# Mutating a minibinder against a Hoeflea PilZ domain-containing protein

Target, a PilZ domain-containing protein from Hoeflea: MPSQHAAATSSSNYLTRMALDQQERKWPRRDCSVLFNIFFMRKGVRQISKAQLRVFNISEGGLLATSRRTDIPDNFYISIGDKQMLIACAIVGRQDGMLNIRFLHDLPTVFIDVVASLQDPFALLE

Starting minibinder, 64 residues: NRKLRQARIDLKKAGKQFIIDERELADAKRSGASKEEIEEAQSKLEKTEQDINIYEMLERLLSQ

Folding the sequences together gives this model.
Amino acid sequence: MPSQHAAATSSSNYLTRMALDQQERKWPRRDCSVLFNIFFMRKGVRQISKAQLRVFNISEGGLLATSRRTDIPDNFYISIGDKQMLIACAIVGRQDGMLNIRFLHDLPTVFIDVVASLQDPFALLE
Amino acid sequence: NRKLRQARIDLKKAGKQFIIDERELADAKRSGASKEEIEEAQSKLEKTEQDINIYEMLERLLSQ
């Protein structure tokens, strides 16, 4: 179970979750302008939906992004390279159209540095 | 280039680590380790598998 699952869904659990999220923020966020394709299973329907994230910043542990979609569930996948690479993600905060997203498994620093250096916002859309 | 060389080194290292992680998971199951220990071993294997996929993609991107 993720460490955030150790607490019940009360208001005190919200404050505990925020503290754990801050602890897990071990790396600086890099500015980033890429788009990611994502896919998810819609609740109650066994149908795959696709959308895009517009990324503002990224780290080894997560990213801050927005999307034109308002129905993105808490758990979804980033897809890169014609689904060659899938990154399991969880939304840990939603505010003012922004999504605070945590990677289930931290990503290597070199990958994040390469992604943040990409000049073409469409470089990873496949 | 330096990033490509590093990605290749990291890919080889992750490949070796994946074999270790598979063995650790199998050993945990065989020895009757706790559910939590098995889940930790499984998560470690999943992370190493993700790292392999990332380094393979980096190699392709940087080999242009």

The site on the target combined a helical stretch (Thr109, Val110, Phe111, Asp113, Val114), strand residues (Ile80 and Gln84 through Ala88) and loop residues (His105 through Pro108, and Leu124). The starting binder lay against it with its second helix.

All structures and outcomes here were predicted by computation, and none was checked by experiment. Each trial made one mutation in the template, meaning the best design so far, which at first was the starting sequence.

## Trial 1: Lys13→Glu

Lys13, in the binder's first helix, had no lasting contact with the target. Reversing its charge left the ranking about the same. Glu13 made no lasting contact either, which probably explained the indifference, and the template was kept.

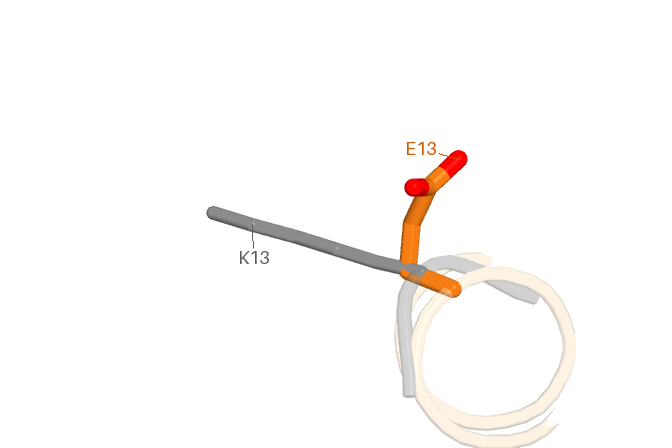
Binder Lys13→Glu, with the old side chain gray and the new one orange; target residues, blue in the close-ups, are too distant to appear here. Here and below, any dashes link polar atoms that lie close in one sampled model; only those that persist from model to model count as bonds in the text.

## Trial 2: Ile54→Met

Ile54, in the binder's second helix, sat against target Met85, Leu107, Pro108 and Phe111. The methionine variant ranked lower and could not be placed on the target with confidence. Both residues are hydrophobic, so shape was the likely issue: branched isoleucine may have filled this patch better than a longer, more flexible chain.

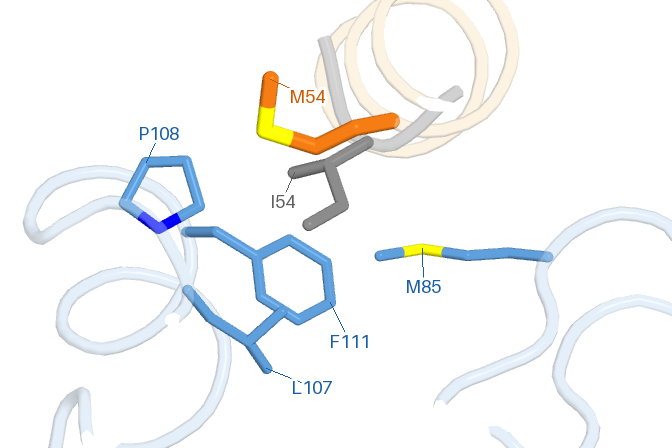
Binder Ile54→Met beside target Met85, Leu107, Pro108 and Phe111.

## Trial 3: Asp51→Trp

Binder Asp51, in the second helix, only grazed target Asp106 and Pro108. With tryptophan there, the design came out behind in the prediction. No reliable binding arrangement emerged, perhaps because the large, rigid ring had too little room beside the target loop.

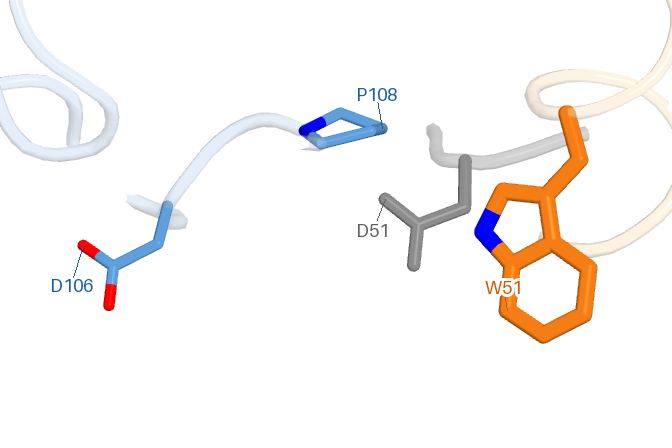
Binder Asp51→Trp with target Asp106 and Pro108.

## Trial 4: Lys47→Ser

Lys47 of the binder's second helix rested against target His105. Computed binding went down when it became serine, and the variant's position on the target was uncertain. Serine probably could not replace the long lysine chain against the histidine ring, and it is also less favorable in a helix.

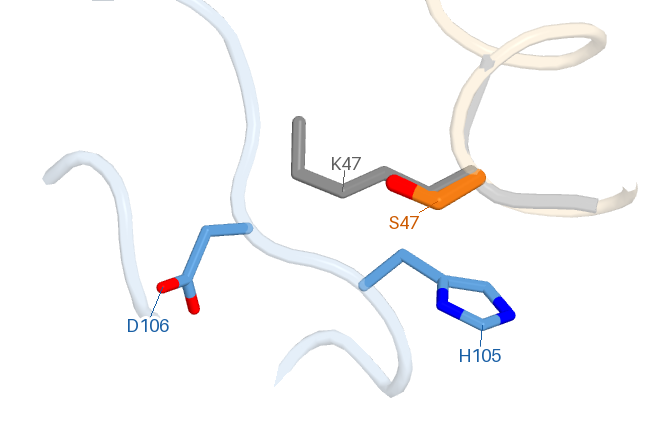
Binder Lys47→Ser near target His105 and Asp106.

## Trial 5: Leu58→Phe

Binder Leu58, late in the second helix, nestled among Val110, Phe111 and Val114 of the target helix. Phenylalanine ranked far lower. The model gave no dependable complex, which suggested that an aromatic ring fitted this hydrophobic spot poorly.

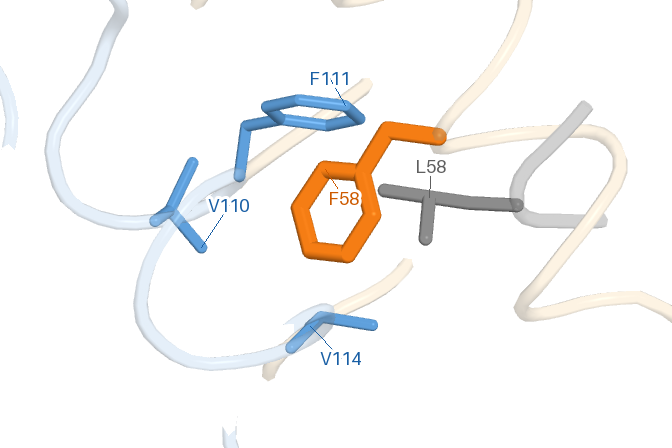
Binder Leu58→Phe with target Val110, Phe111 and Val114.

## Trial 6: Gln50→Ile

Gln50, in the binder's second helix, formed a hydrogen bond to the backbone of target His105. The isoleucine variant came out behind in the prediction, with no clear placement. An isoleucine side chain cannot form hydrogen bonds, so losing that link was a plausible cause.

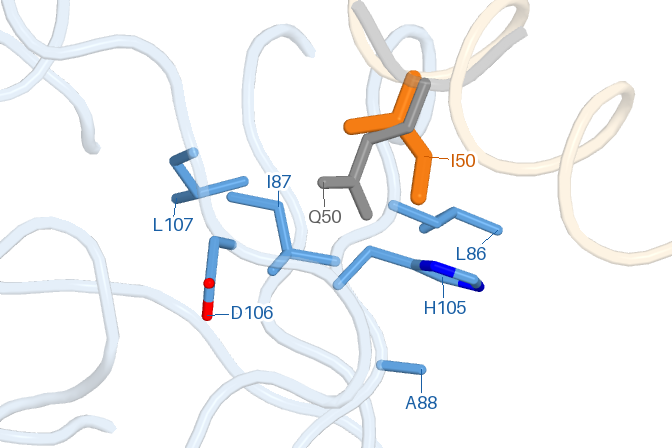
Binder Gln50→Ile among target Leu86 through Ala88 and His105 through Leu107.

## Trial 7: Asp51→Met

Methionine replaced binder Asp51, which lay at the fringe of target Asp106 and Pro108. The design ranked about level with the template and was not adopted.

Met51 settled against target Pro108, and binder Leu61 gained contact with target Val114. However, binder Lys47 lost its contact with target His105, and binder Gln50 lost its hydrogen bond to that residue's backbone. The gains and losses may have cancelled.

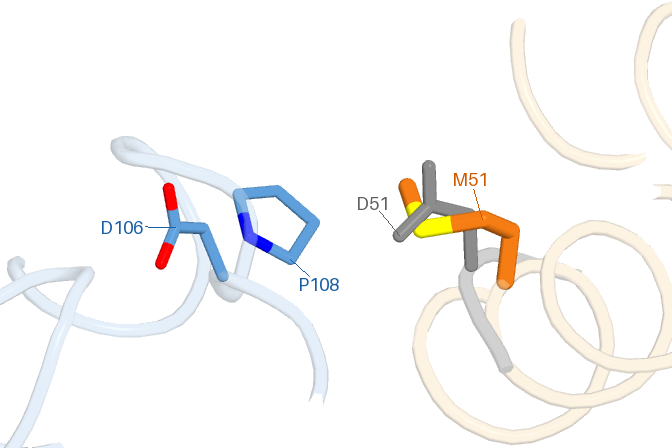
Binder Asp51→Met beside target Asp106 and Pro108.

## Trial 8: Leu58→Tyr

Tyrosine took the place of binder Leu58 against target Val110, Phe111 and Val114. Computed binding fell sharply, and no trustworthy arrangement was found. Like phenylalanine, tyrosine was probably too bulky, and it also brought a hydroxyl to a nonpolar surface.

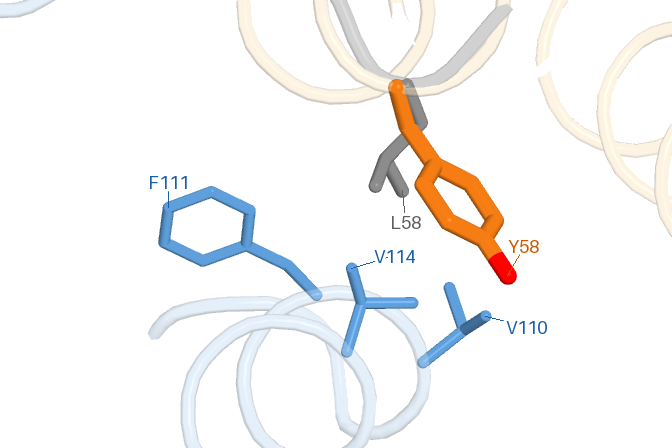
Binder Leu58→Tyr, laid onto the earlier design's pose, with target Val110, Phe111 and Val114.

## Trial 9: Gln50→Asn

This mutation kept the amide of binder Gln50, the partner of the target His105 backbone, but shortened the side chain by one carbon. The variant ranked lower, and its docking was uncertain. Together with the isoleucine result, this suggested that the position needed both a hydrogen-bonding group and the reach to deliver it.

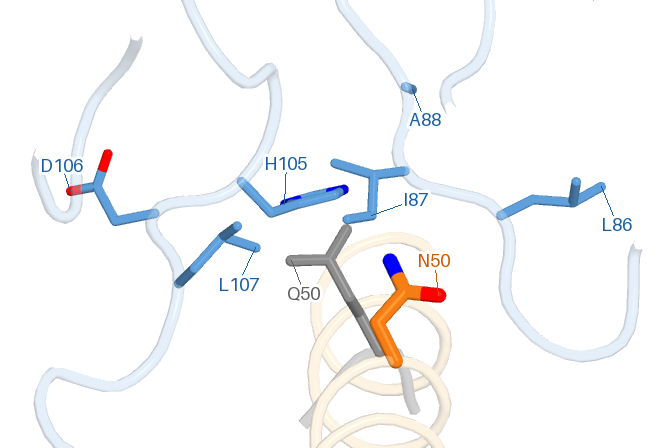
Binder Gln50→Asn with target Leu86 through Ala88 and His105 through Leu107.

## Trial 10: Asp51→Asn

Binder Asp51, in glancing contact with target Asp106 and Pro108, became its neutral counterpart. The prediction hardly moved, so the template stayed. Asn51 brushed the same residues just as lightly, implying that the negative charge mattered little, even near a target aspartate.

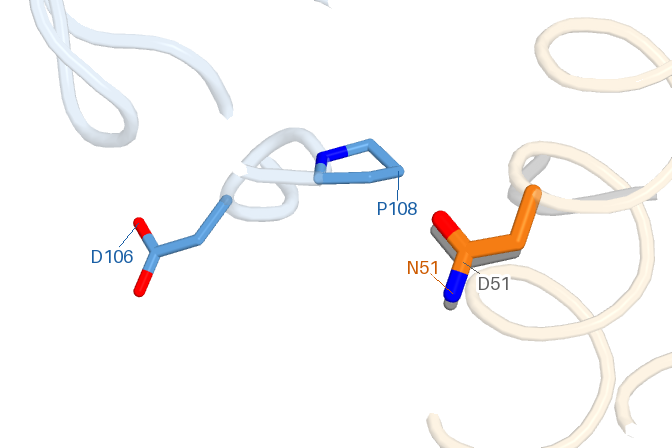
Binder Asp51→Asn near target Asp106 and Pro108.

## Trial 11: Leu58→Trp

The largest side chain replaced binder Leu58 where it met target Val110, Phe111 and Val114. This design came out far behind in the prediction and had no convincing placement. All three aromatic substitutions had now been costly, pointing to a space limit that extra hydrophobic surface could not offset.

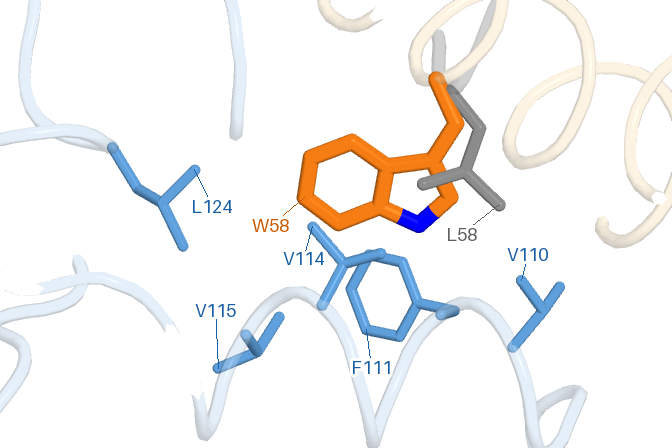
Binder Leu58→Trp with target Val110, Phe111, Val114, Val115 and Leu124.

## Trial 12: Glu39→Tyr

Glu39, early in the binder's second helix, had no stable contact with the target. Tyrosine left computed binding essentially unchanged and was not kept. The ring found no consistent partner, probably because it lay outside the interface.

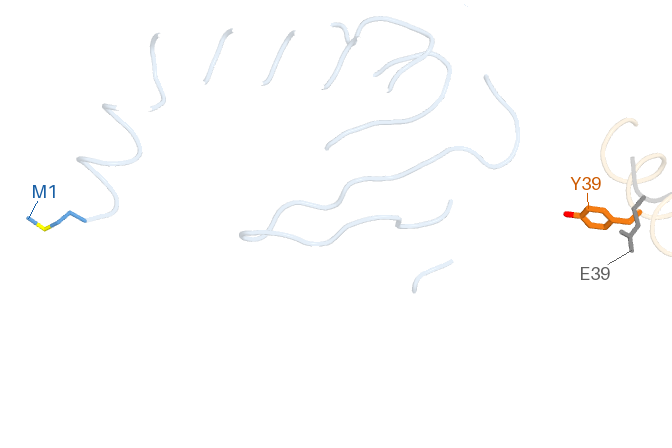
Binder Glu39→Tyr with target Met1.

## Trial 13: Arg2→Glu

Arg2, at the start of the binder's first helix, made no persistent target contact. The glutamate variant ranked about even with the template, which was retained. Glu2 did not engage the target either, so the sign of this charge appeared unimportant.

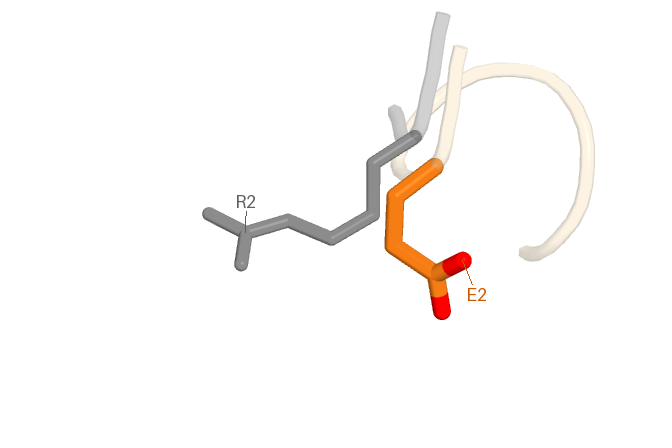
Binder Arg2→Glu, with no target residue close enough to be drawn.

## Trial 14: Leu58→Ala

Alanine cut binder Leu58 back to a methyl group, removing most of what touched target Val110, Phe111 and Val114. Computed binding went down, though less than with the aromatic residues, and the complex was again poorly defined. Alanine probably left the space underfilled, which seemed less damaging than overfilling it.

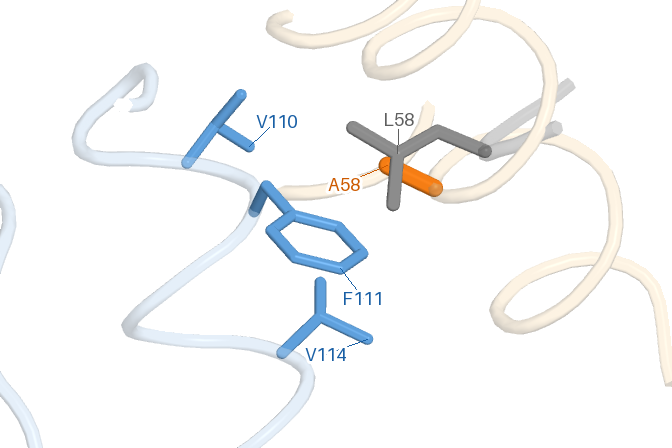
Binder Leu58→Ala facing target Val110, Phe111 and Val114.

## Trial 15: Asp10→Tyr

Asp10, in the binder's first helix, just skimmed target Val110. With tyrosine, the ranking stayed about where it was. Tyr10 did lean on Val110 more fully, but this added contact apparently offered little net benefit, and the starting sequence remained the template.

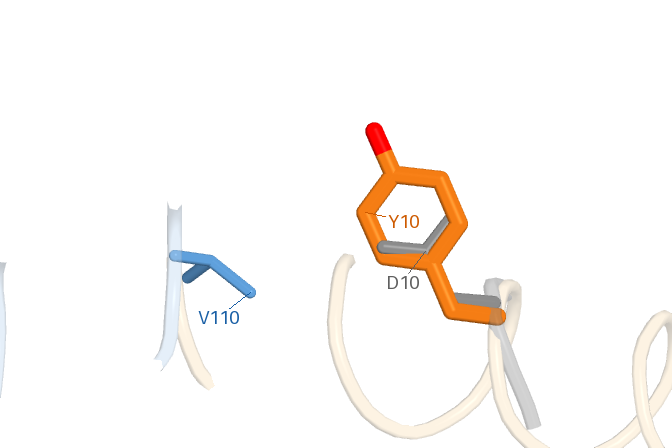
Binder Asp10→Tyr beside target Val110.

## Trial 16: Glu39→Phe

Binder Glu39, which lacked a regular partner on the target, was changed to phenylalanine. The variant came out level in the prediction and was set aside. Like tyrosine, Phe39 formed no lasting contact, again suggesting a position too remote to contribute.

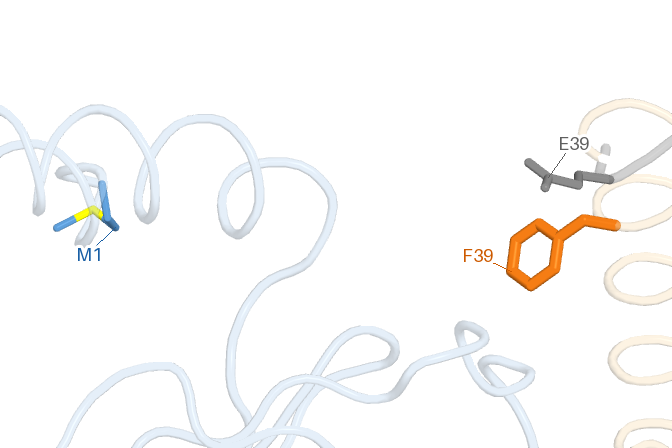
Binder Glu39→Phe with target Met1.

## Trial 17: Gln6→Arg

Gln6, in the binder's first helix, had no sustained contact with the target. The arginine variant ranked higher and became the new template. Arg6 had no sustained contact either, so the contacts did not explain the gain.

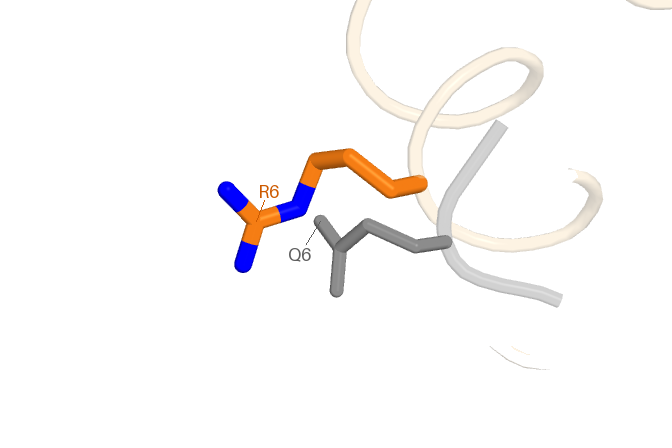
Binder Gln6→Arg, with no target residue near enough to be shown.

## Trial 18: Lys3→Asn

In the template carrying Arg6, Lys3 of the binder's first helix lightly brushed target Val110, Asp113 and Val114. Replacing it with asparagine put the design far ahead in the prediction, and the mutation was kept.

Asn3 lay against target Val110 and Val114. Binder Arg6 now formed a salt bridge with target Asp113, and binder Glu46 picked up contact with target His105. The shorter, neutral side chain may have let the first helix sit closer, while removing a positive charge that competed with Arg6 for the aspartate. Asn3 was tried only alongside Arg6, so its effect without the arginine remained unknown.

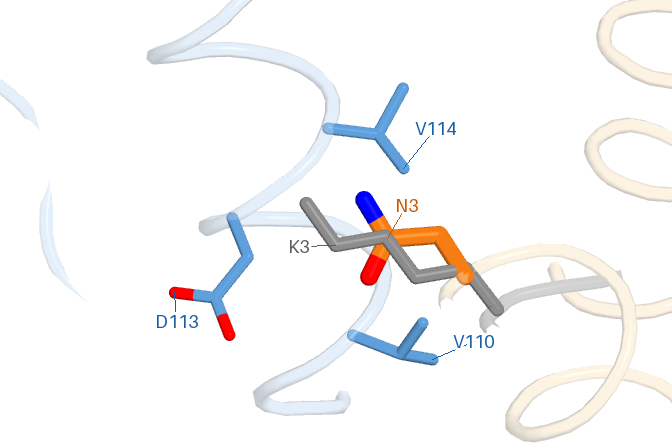
Binder Lys3→Asn with target Val110, Asp113 and Val114.

## The design with Gln6→Arg and Lys3→Asn

The best design carried these two mutations and ranked far higher than the start.

Final sequence: NRNLRRARIDLKKAGKQFIIDERELADAKRSGASKEEIEEAQSKLEKTEQDINIYEMLERLLSQ

Its interface was predicted with confidence and involved both binder helices. Besides forming its salt bridge, binder Arg6 touched target Val110. In the second helix, binder Lys47 hydrogen-bonded to the backbone of target Asp106, binder Arg60 hydrogen-bonded to target Gln84, and binder Asp51 and Leu62 met target Pro108 and Val114, respectively.

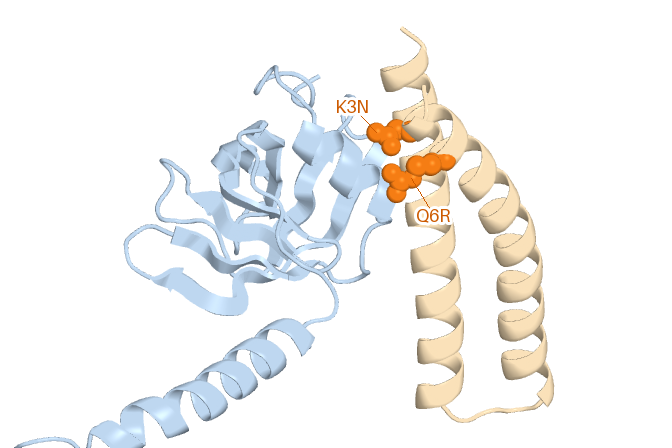
The whole final complex, with the target pale blue, the binder pale orange and the changed binder side chains, Asn3 and Arg6, as orange spheres.

## What this target wants from a binder

The predictions favored medium-sized, branched hydrophobic residues at the center: binder Ile54 against target Met85, Pro108 and Phe111, and binder Leu58 against target Val110, Phe111 and Val114. They disfavored methionine at 54, alanine at 58 and, most strongly, aromatic rings at 58. Binder Tyr55 and Met57 extended this hydrophobic face, although neither was varied.

At the target's His105 loop, the predictions favored long polar side chains, with binder Gln50 reaching the backbone and binder Lys47 lying against the histidine. Shortening either, or putting isoleucine at 50, lowered computed binding. Binder position 51 accepted aspartate, asparagine or methionine, but tryptophan ranked lower.

Beside the target helix, the favored pairing was a small, neutral asparagine at binder position 3 and an arginine at position 6 that could reach target Asp113. Charge reversals at binder positions 2 and 13, and aromatic residues at 10 and 39, brought no predicted advantage.